# Substitutions in a minibinder against a BON domain-containing protein

The starting design is a helical minibinder of 93 residues with no reliably predicted position on its target, a BON domain-containing protein from Nitrospirota. All structures and outcomes here are computed, and none has been checked by experiment.

Target sequence: MLQLVNEGFVARAVDHDEMICETLVEWYSRRISLRDVSVSVRDGVAILRGRVTTNRDRALAIELAIDAGADDVQDELTLNWPLAA

Starting design: SPEEERIEAILDVLEPEQEKYLARHSDEELAEAAKNKELVQRTAEELMKLGDGEAIIKALKGLPLSEPLKGVIIIYMMQSLEARLAALKAAAQ

The predicted pose of the binder on its target:
């Protein structure tokens, strides 16, 4: 019982992370404003890196990660120019 | 608040225009244009006085500026408006 559940959960967790990541790569590539976002997914957490131009773009990338099935998002995005501030 | 709503409405108009410029110009083209910081800032600030996203875009399209520079001006306006919106929301807490 415990052995079967663990093996099923582990296999499912790995496939789930990969499915989320593949989905996000596709979704981000479809939007020009998110084309510089890279994603990795581990244990249901989507880690977002790269550059976006606006906070609307940042928020959209996070929303899409949740919509793709991530349990949480680690936002490591930075804003691009024209940032003198 | 009424000011937050006005800013959101402007951002709603500017966002699809931003997407057009991002689609047609490389990051390198836009970054090169962005070096004209004073021109970008002054132009963006004058345009934002119009208070209406459609009027802003119409005026921008009529200026004798390069297309990459127009794209940078839109991005600057969006970033400035987003910063003001965040400040207003934080003050309302």
């Amino acid at each position: 019982m415990l052995q079967l559940v663990n093996e099923g959960f582990v296999a499912r967790a790995v496939d789930h992370d990969e499915m989320i990541c593949e989905t996000l790569v596709e979704w981000y590539s479809r939007r020009i404003s998110l084309r510089d976002v890279s994603v990795s997914v581990r244990d249901g957490v989507a880690i977002l890196r790269g550059r976006v131009t606006t906070n609307r773009d940042r928020a959209l990338a996070i929303e899409l990660a949740i919509d793709a099935g991530a349990d949480d998002v680690q936002d490591e995005l930075t804003l691009n120019w024209p940032l003198a501030a | 608040s009424p000011e937050e709503e006005r800013i959101e409405a402007i951002l709603d108009v500017l966002e699809p225009e931003q997407e057009k410029y991002l689609a047609r110009h490389s990051d390198e083209e836009l970054a090169e244009a962005a070096k004209n910081k004073e021109l970008v800032q002054r132009t963006a600030e004058e345009l934002m006085k119009l208070g209406d996203g459609e009027a802003i875009i119409k005026a921008l399209k009529g200026l004798p500026l390069s297309e990459p520079l127009k794209g940078v001006i839109i991005i600057y306006m969006m970033q400035s408006l987003e910063a003001r919106l965040a400040a207003l929301k934080a003050a309302a807490q």

Each variant makes one substitution in the running best, initially the starting design, and is compared with it.

## Q79F

Binder Q79 lies in helix 5 and has no contacts that can be assigned with confidence. Replacing it with phenylalanine is predicted to weaken binding. The variant's placement is also uncertain, so contacts cannot explain the result. The starting design remains the running best.

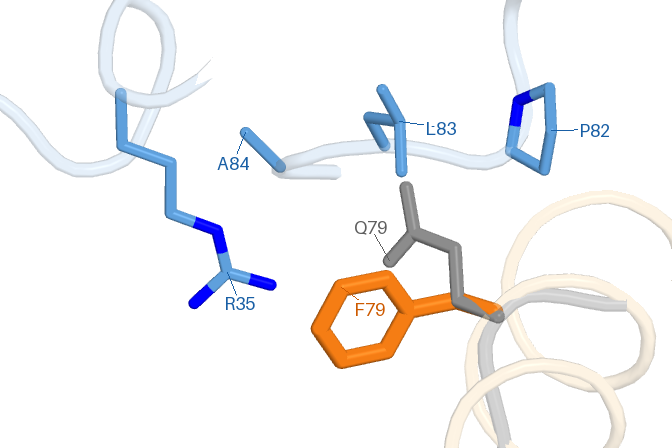
Q79F with the old binder laid onto the new pose, showing the old side chain in gray, the new one in orange and target R35, P82, L83 and A84 in blue. In every panel, a dashed line is a polar contact in that particular model; a bond that most other predictions lack is treated as absent in the text.

## D27S

Binder D27, in helix 2, likewise has no assignable partner. Serine here is computed to be favorable. The binder now takes a defined position, with S27 grazing target R35, D36 and W81. Removing a negative charge near target D36 may relieve repulsion. D27S is carried forward.

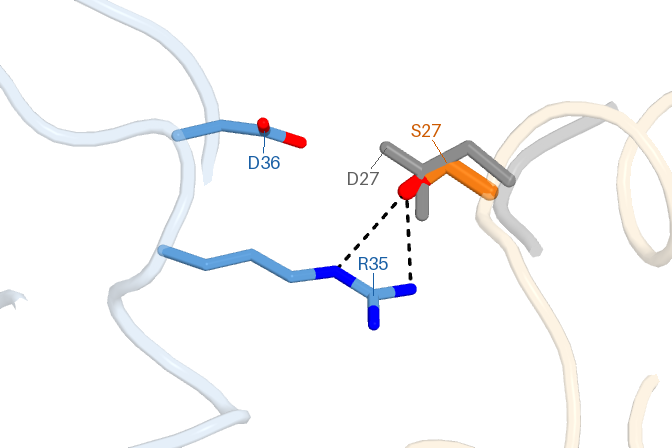
D27S beside target R35 and D36.

## E19N

In helix 1, binder E19 only brushes the target loop residues I32 and S33. The asparagine variant is predicted to bind far better. N19 rests against target I32, and binder L11 gains packing against target R56. A shorter, neutral side chain is probably easier to settle beside a hydrophobic isoleucine than a carboxylate, which prefers water. E19N joins the running best.

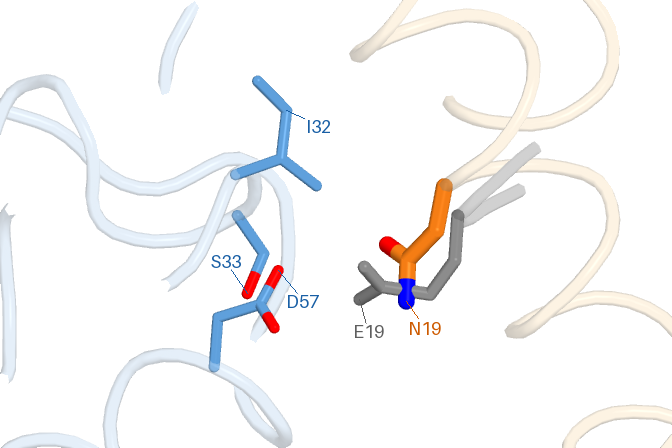
E19N with target I32, S33 and D57.

## N19W

Tryptophan next replaces binder N19, which lies against target I32. This is predicted to be very harmful. The binder no longer has a dependable placement. Although tryptophan is also neutral, its large ring may not fit where the compact amide does. N19 stays.

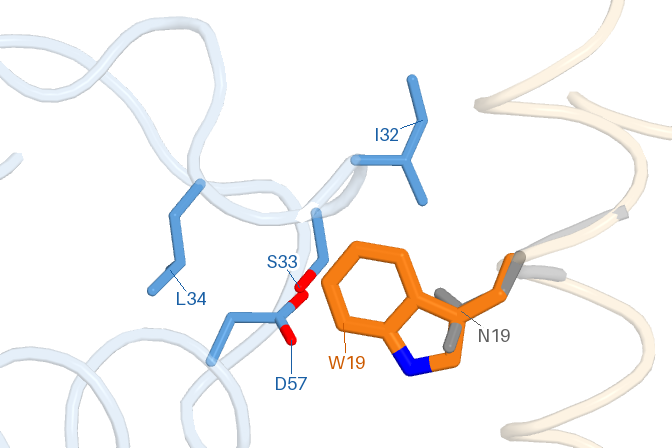
N19W laid onto the earlier design's pose, with target I32, S33, L34 and D57.

## Q18R

Binder Q18, in helix 1, forms a hydrogen bond with target T53. Arginine here is predicted to strengthen binding greatly. R18 keeps a bond to T53 and adds a salt bridge to target D57. Its positive guanidinium group has several hydrogen-bond donors, which likely lets it gain an acidic partner without giving up the threonine. Q18R is carried forward with D27S and E19N.

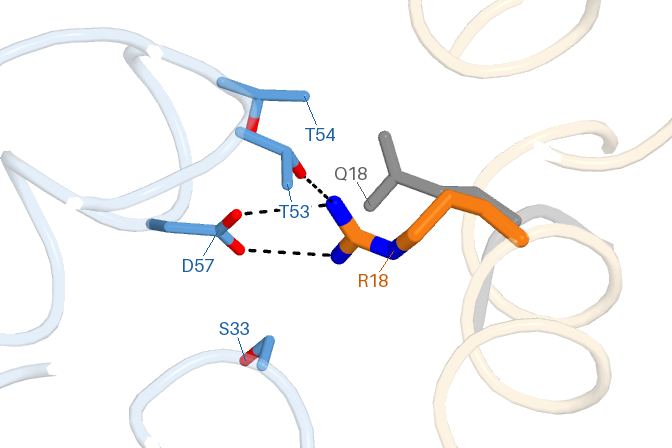
Q18R among target S33, T53, T54 and D57.

## K37Q

Binder K37 sits in helix 3 and makes no consistent contact with the target. A change to glutamine is predicted to be harmless, leaving binding about the same. Q37 finds no lasting partner either, so the charge here seems to matter little. The substitution is not kept.

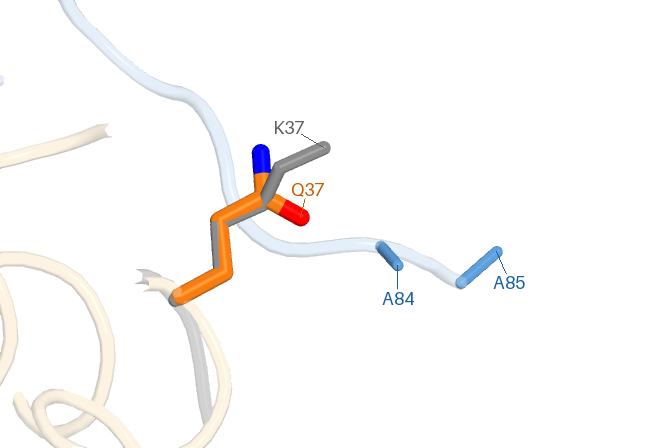
K37Q with target A84 and A85.

## L22W

Binder L22, in helix 1, nestles against target I32 and S33 and makes a backbone hydrogen bond with target R35. Tryptophan is computed to be strongly unfavorable. W22 keeps that bond and the I32 contact, but leaves S33 and leans on target R35 and T53. The new contacts apparently cannot make up for a poorer fit against the loop, and L22 is retained.

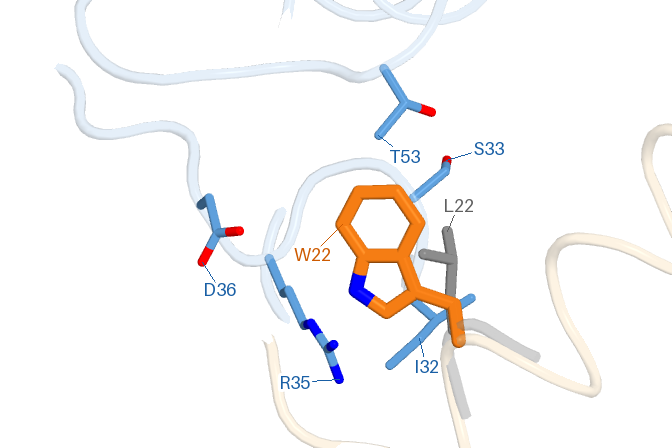
L22W with target I32, S33, R35, D36 and T53.

## M78R

From helix 5, binder M78 presses against target T54. With arginine in its place, the design is predicted to bind far worse and cannot be positioned reliably. Methionine is flexible and nonpolar, so one possible cause is the cost of partly burying a charge at this contact. The running best keeps M78.

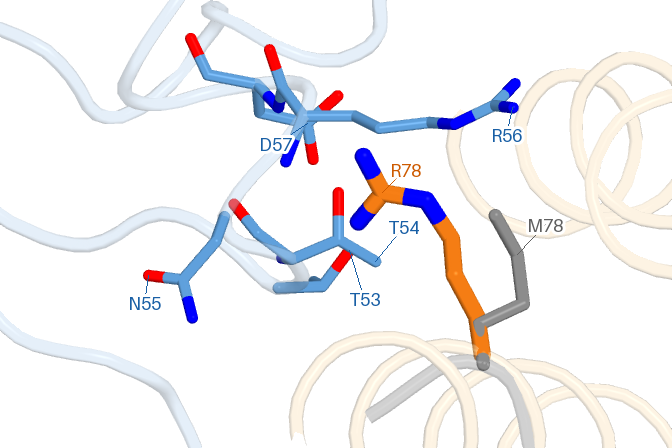
M78R laid onto the earlier design's pose, with target T53, T54, N55, R56 and D57.

## L22I

This variant exchanges binder L22, the partner of target I32, S33 and R35, for its isomer isoleucine. The exchange is predicted to weaken binding. I22 holds on to I32 and the backbone bond with R35 but loses S33, while binder S27 loses its hydrogen bond to R35. Both replacements at position 22 give up S33, suggesting that leucine's shape matters beyond its hydrophobicity. L22 stays.

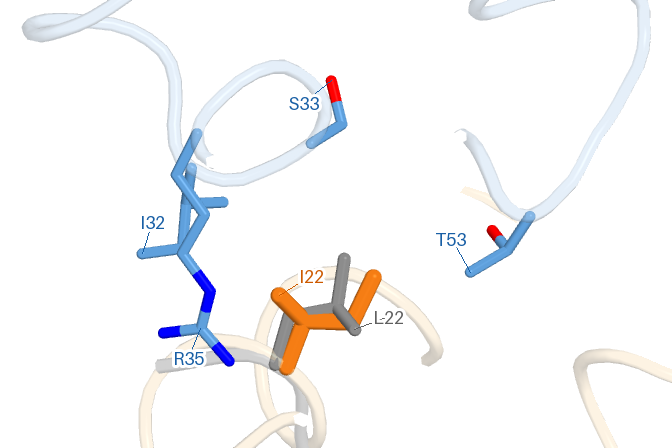
L22I with target I32, S33, R35 and T53.

## S27W

In the running best, binder S27 hydrogen-bonds to target R35 and D36. Tryptophan at this helix 2 position is predicted to be harmful. W27 lies against target R51, T53 and N80 instead. Binder A23 gains target I32, binder A34 moves from target W81 to P82, and binder L30 loses W81. Together with D27S, this suggests that the site suits a small, neutral, polar side chain. S27 is retained.

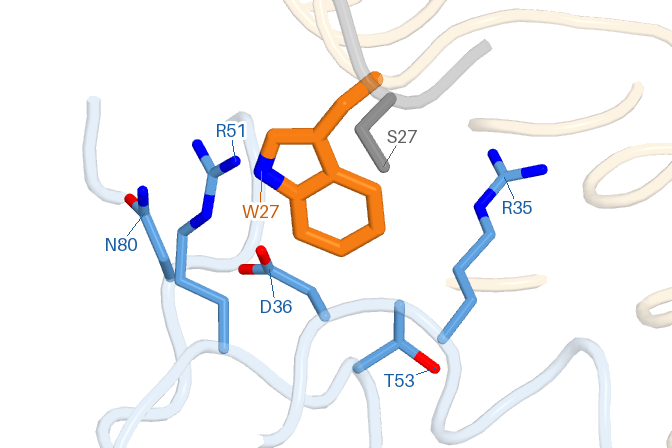
S27W with target R35, D36, R51, T53 and N80.

## Q79M

Binder Q79 now has defined partners, forming hydrogen bonds to the backbone of target T53 and N80. Methionine is computed to be unfavorable. M79 touches target N80 and L83 without those bonds. Binder A34 and I75 lose target W81, while binder S27, A34 and V72 gain target W81, P82 and L83, respectively. Methionine is close to glutamine in size, so the missing amide is the likely cause. Q79 stays.

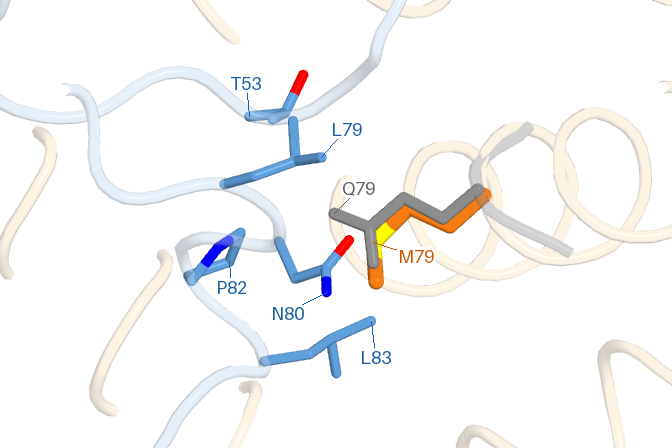
Q79M with target T53, L79, N80, P82 and L83.

## Q79Y

Tyrosine puts a ring and a hydroxyl in place of the binder Q79 amide that bonds to target T53 and N80. This variant is predicted to bind much worse and is set aside. Y79 rests on target L79 and W81 and makes neither bond. Binder V40 gains target L83, but binder L30 loses W81 and binder E8 loses its salt bridge with target R56. The bulky ring may unsettle the wider interface.

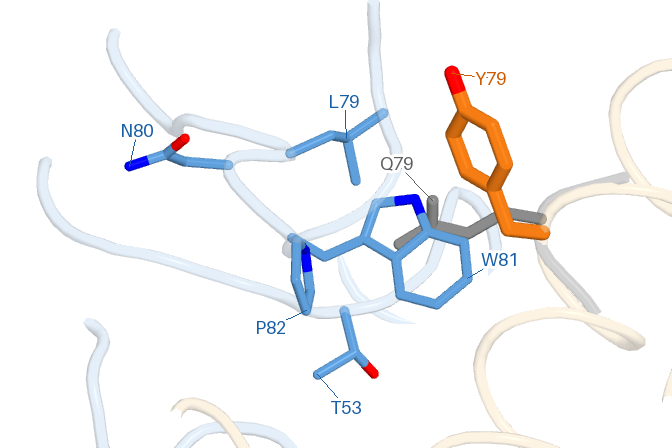
Q79Y with target T53, L79, N80, W81 and P82.

## Q79H

Histidine brings a smaller polar ring to the site where binder Q79 bridges the backbone of target T53 and N80. It is predicted to weaken binding sharply. H79 contacts and hydrogen-bonds to N80, but the T53 bond is gone, and binder A34 shifts from target W81 to P82. Methionine, tyrosine and histidine all break the bridge, which suggests that it depends on glutamine's reach and amide geometry. Q79 is retained.

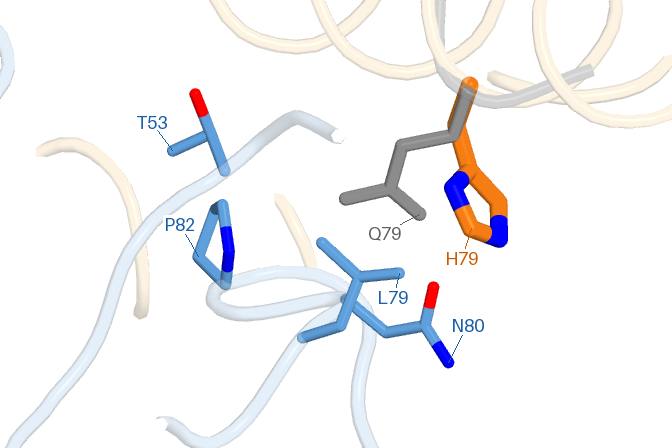
Q79H with target T53, L79, N80 and P82.

## L30R

Binder L30, in helix 2, sits against target W81. Arginine here is computed to be highly unfavorable. R30 has no stable partner, and binder L22, H25 and S27 all lose their hydrogen bonds with target R35. Nonpolar packing on W81 probably helps hold this stretch of the binder in line with R35. L30 stays.

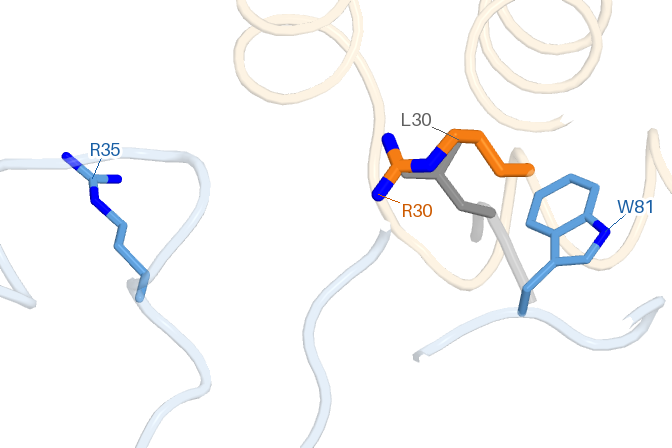
L30R with target R35 and W81.

## E15R

Binder E15, in helix 1, forms a salt bridge with target R56 but also lies near the like charge of target D57. Reversing its charge with arginine is predicted to be very harmful. The binder adopts a different pose, in which R15 pairs with target D36 and presses against the positive target R35. Turning attraction to R56 into repulsion plausibly disfavors the earlier arrangement. The running best keeps E15.

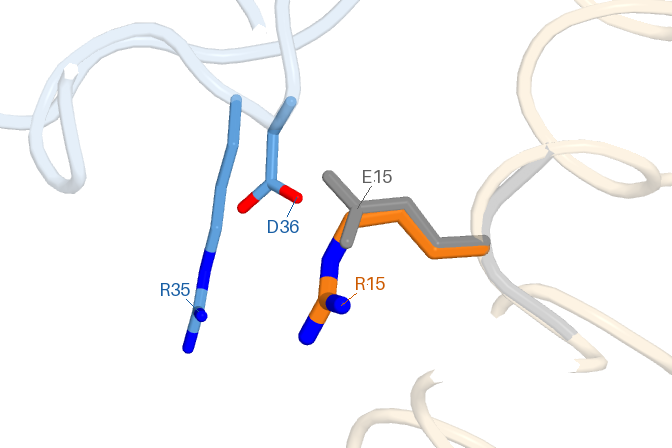
E15R with the old binder laid onto the new pose, showing target R35 and D36.

## K37R

Arginine preserves the positive charge of binder K37, which has no regular partner on the target. Predicted binding is essentially unchanged. R37 just reaches target P82 and L83. As with glutamine, the result suggests a peripheral position, and the substitution is not carried forward.

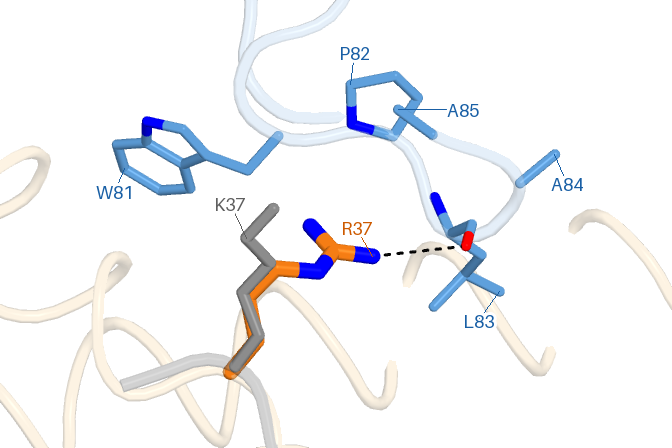
K37R with target W81, P82, L83, A84 and A85.

## E15L

Leucine removes the charge of binder E15, which pairs with target R56 and sits close to target D57. The variant is predicted to bind far worse and is not kept. L15 makes only glancing contact with R56. Since both removing and reversing the charge are costly, the salt bridge likely outweighs any repulsion from D57.

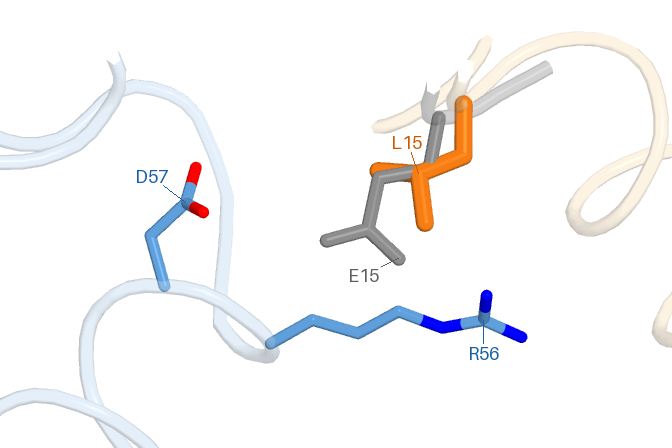
E15L beside target R56 and D57.

## The design with Q18R, E19N and D27S

The overall best design carries Q18R, E19N and D27S. It is predicted to bind far better than the starting design, and its interface is modelled with confidence.

Final design: SPEEERIEAILDVLEPERNKYLARHSSEELAEAAKNKELVQRTAEELMKLGDGEAIIKALKGLPLSEPLKGVIIIYMMQSLEARLAALKAAAQ

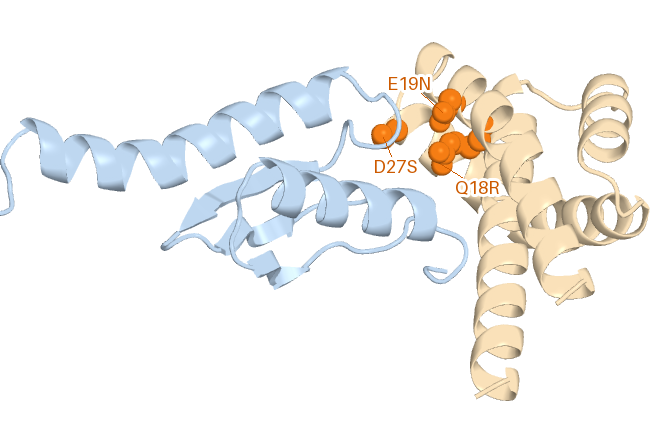
The whole final complex, with the target in pale blue, the binder in pale orange and the side chains from Q18R, E19N and D27S as orange spheres.

## What this target wants from a binder

Along binder helix 1, the predictions favor charges that complement target R56 and D57. Binder E8, D12 and E15 form salt bridges with R56, and binder L11 packs against it. Binder R18 pairs with D57 while bonding to target T53. Farther along, the target loop at I32 and S33 is best matched by the compact, neutral N19 and the nonpolar L22 of the binder.

Around helix 2, the predictions favor hydrogen bonds next to nonpolar packing. Binder L22 and H25 make backbone hydrogen bonds with target R35, and the small binder S27 bonds to target R35 and D36. Binder L30, A31 and A34 gather on target W81, joined from helix 5 by I75, which also touches target T53.

On helix 5, they favor nonpolar M78 against target T54 and the amide of Q79 bridging the backbone of target T53 and N80. Binder E82 rests on target T54 and N55 and bonds to the backbone of target N55 and R56. For positions that are never substituted, such as this one, the evidence is modelled contacts alone.

The predictions argue against tryptophan at binder positions 19, 22 and 27, acidic residues at 19 and 27, isoleucine at 22, arginine at 30 or 78, and giving up E15 or Q79. Position 37 tolerates glutamine or arginine without benefit. Overall, they favor side chains that match the local shape and charge while preserving the hydrogen bonds around them.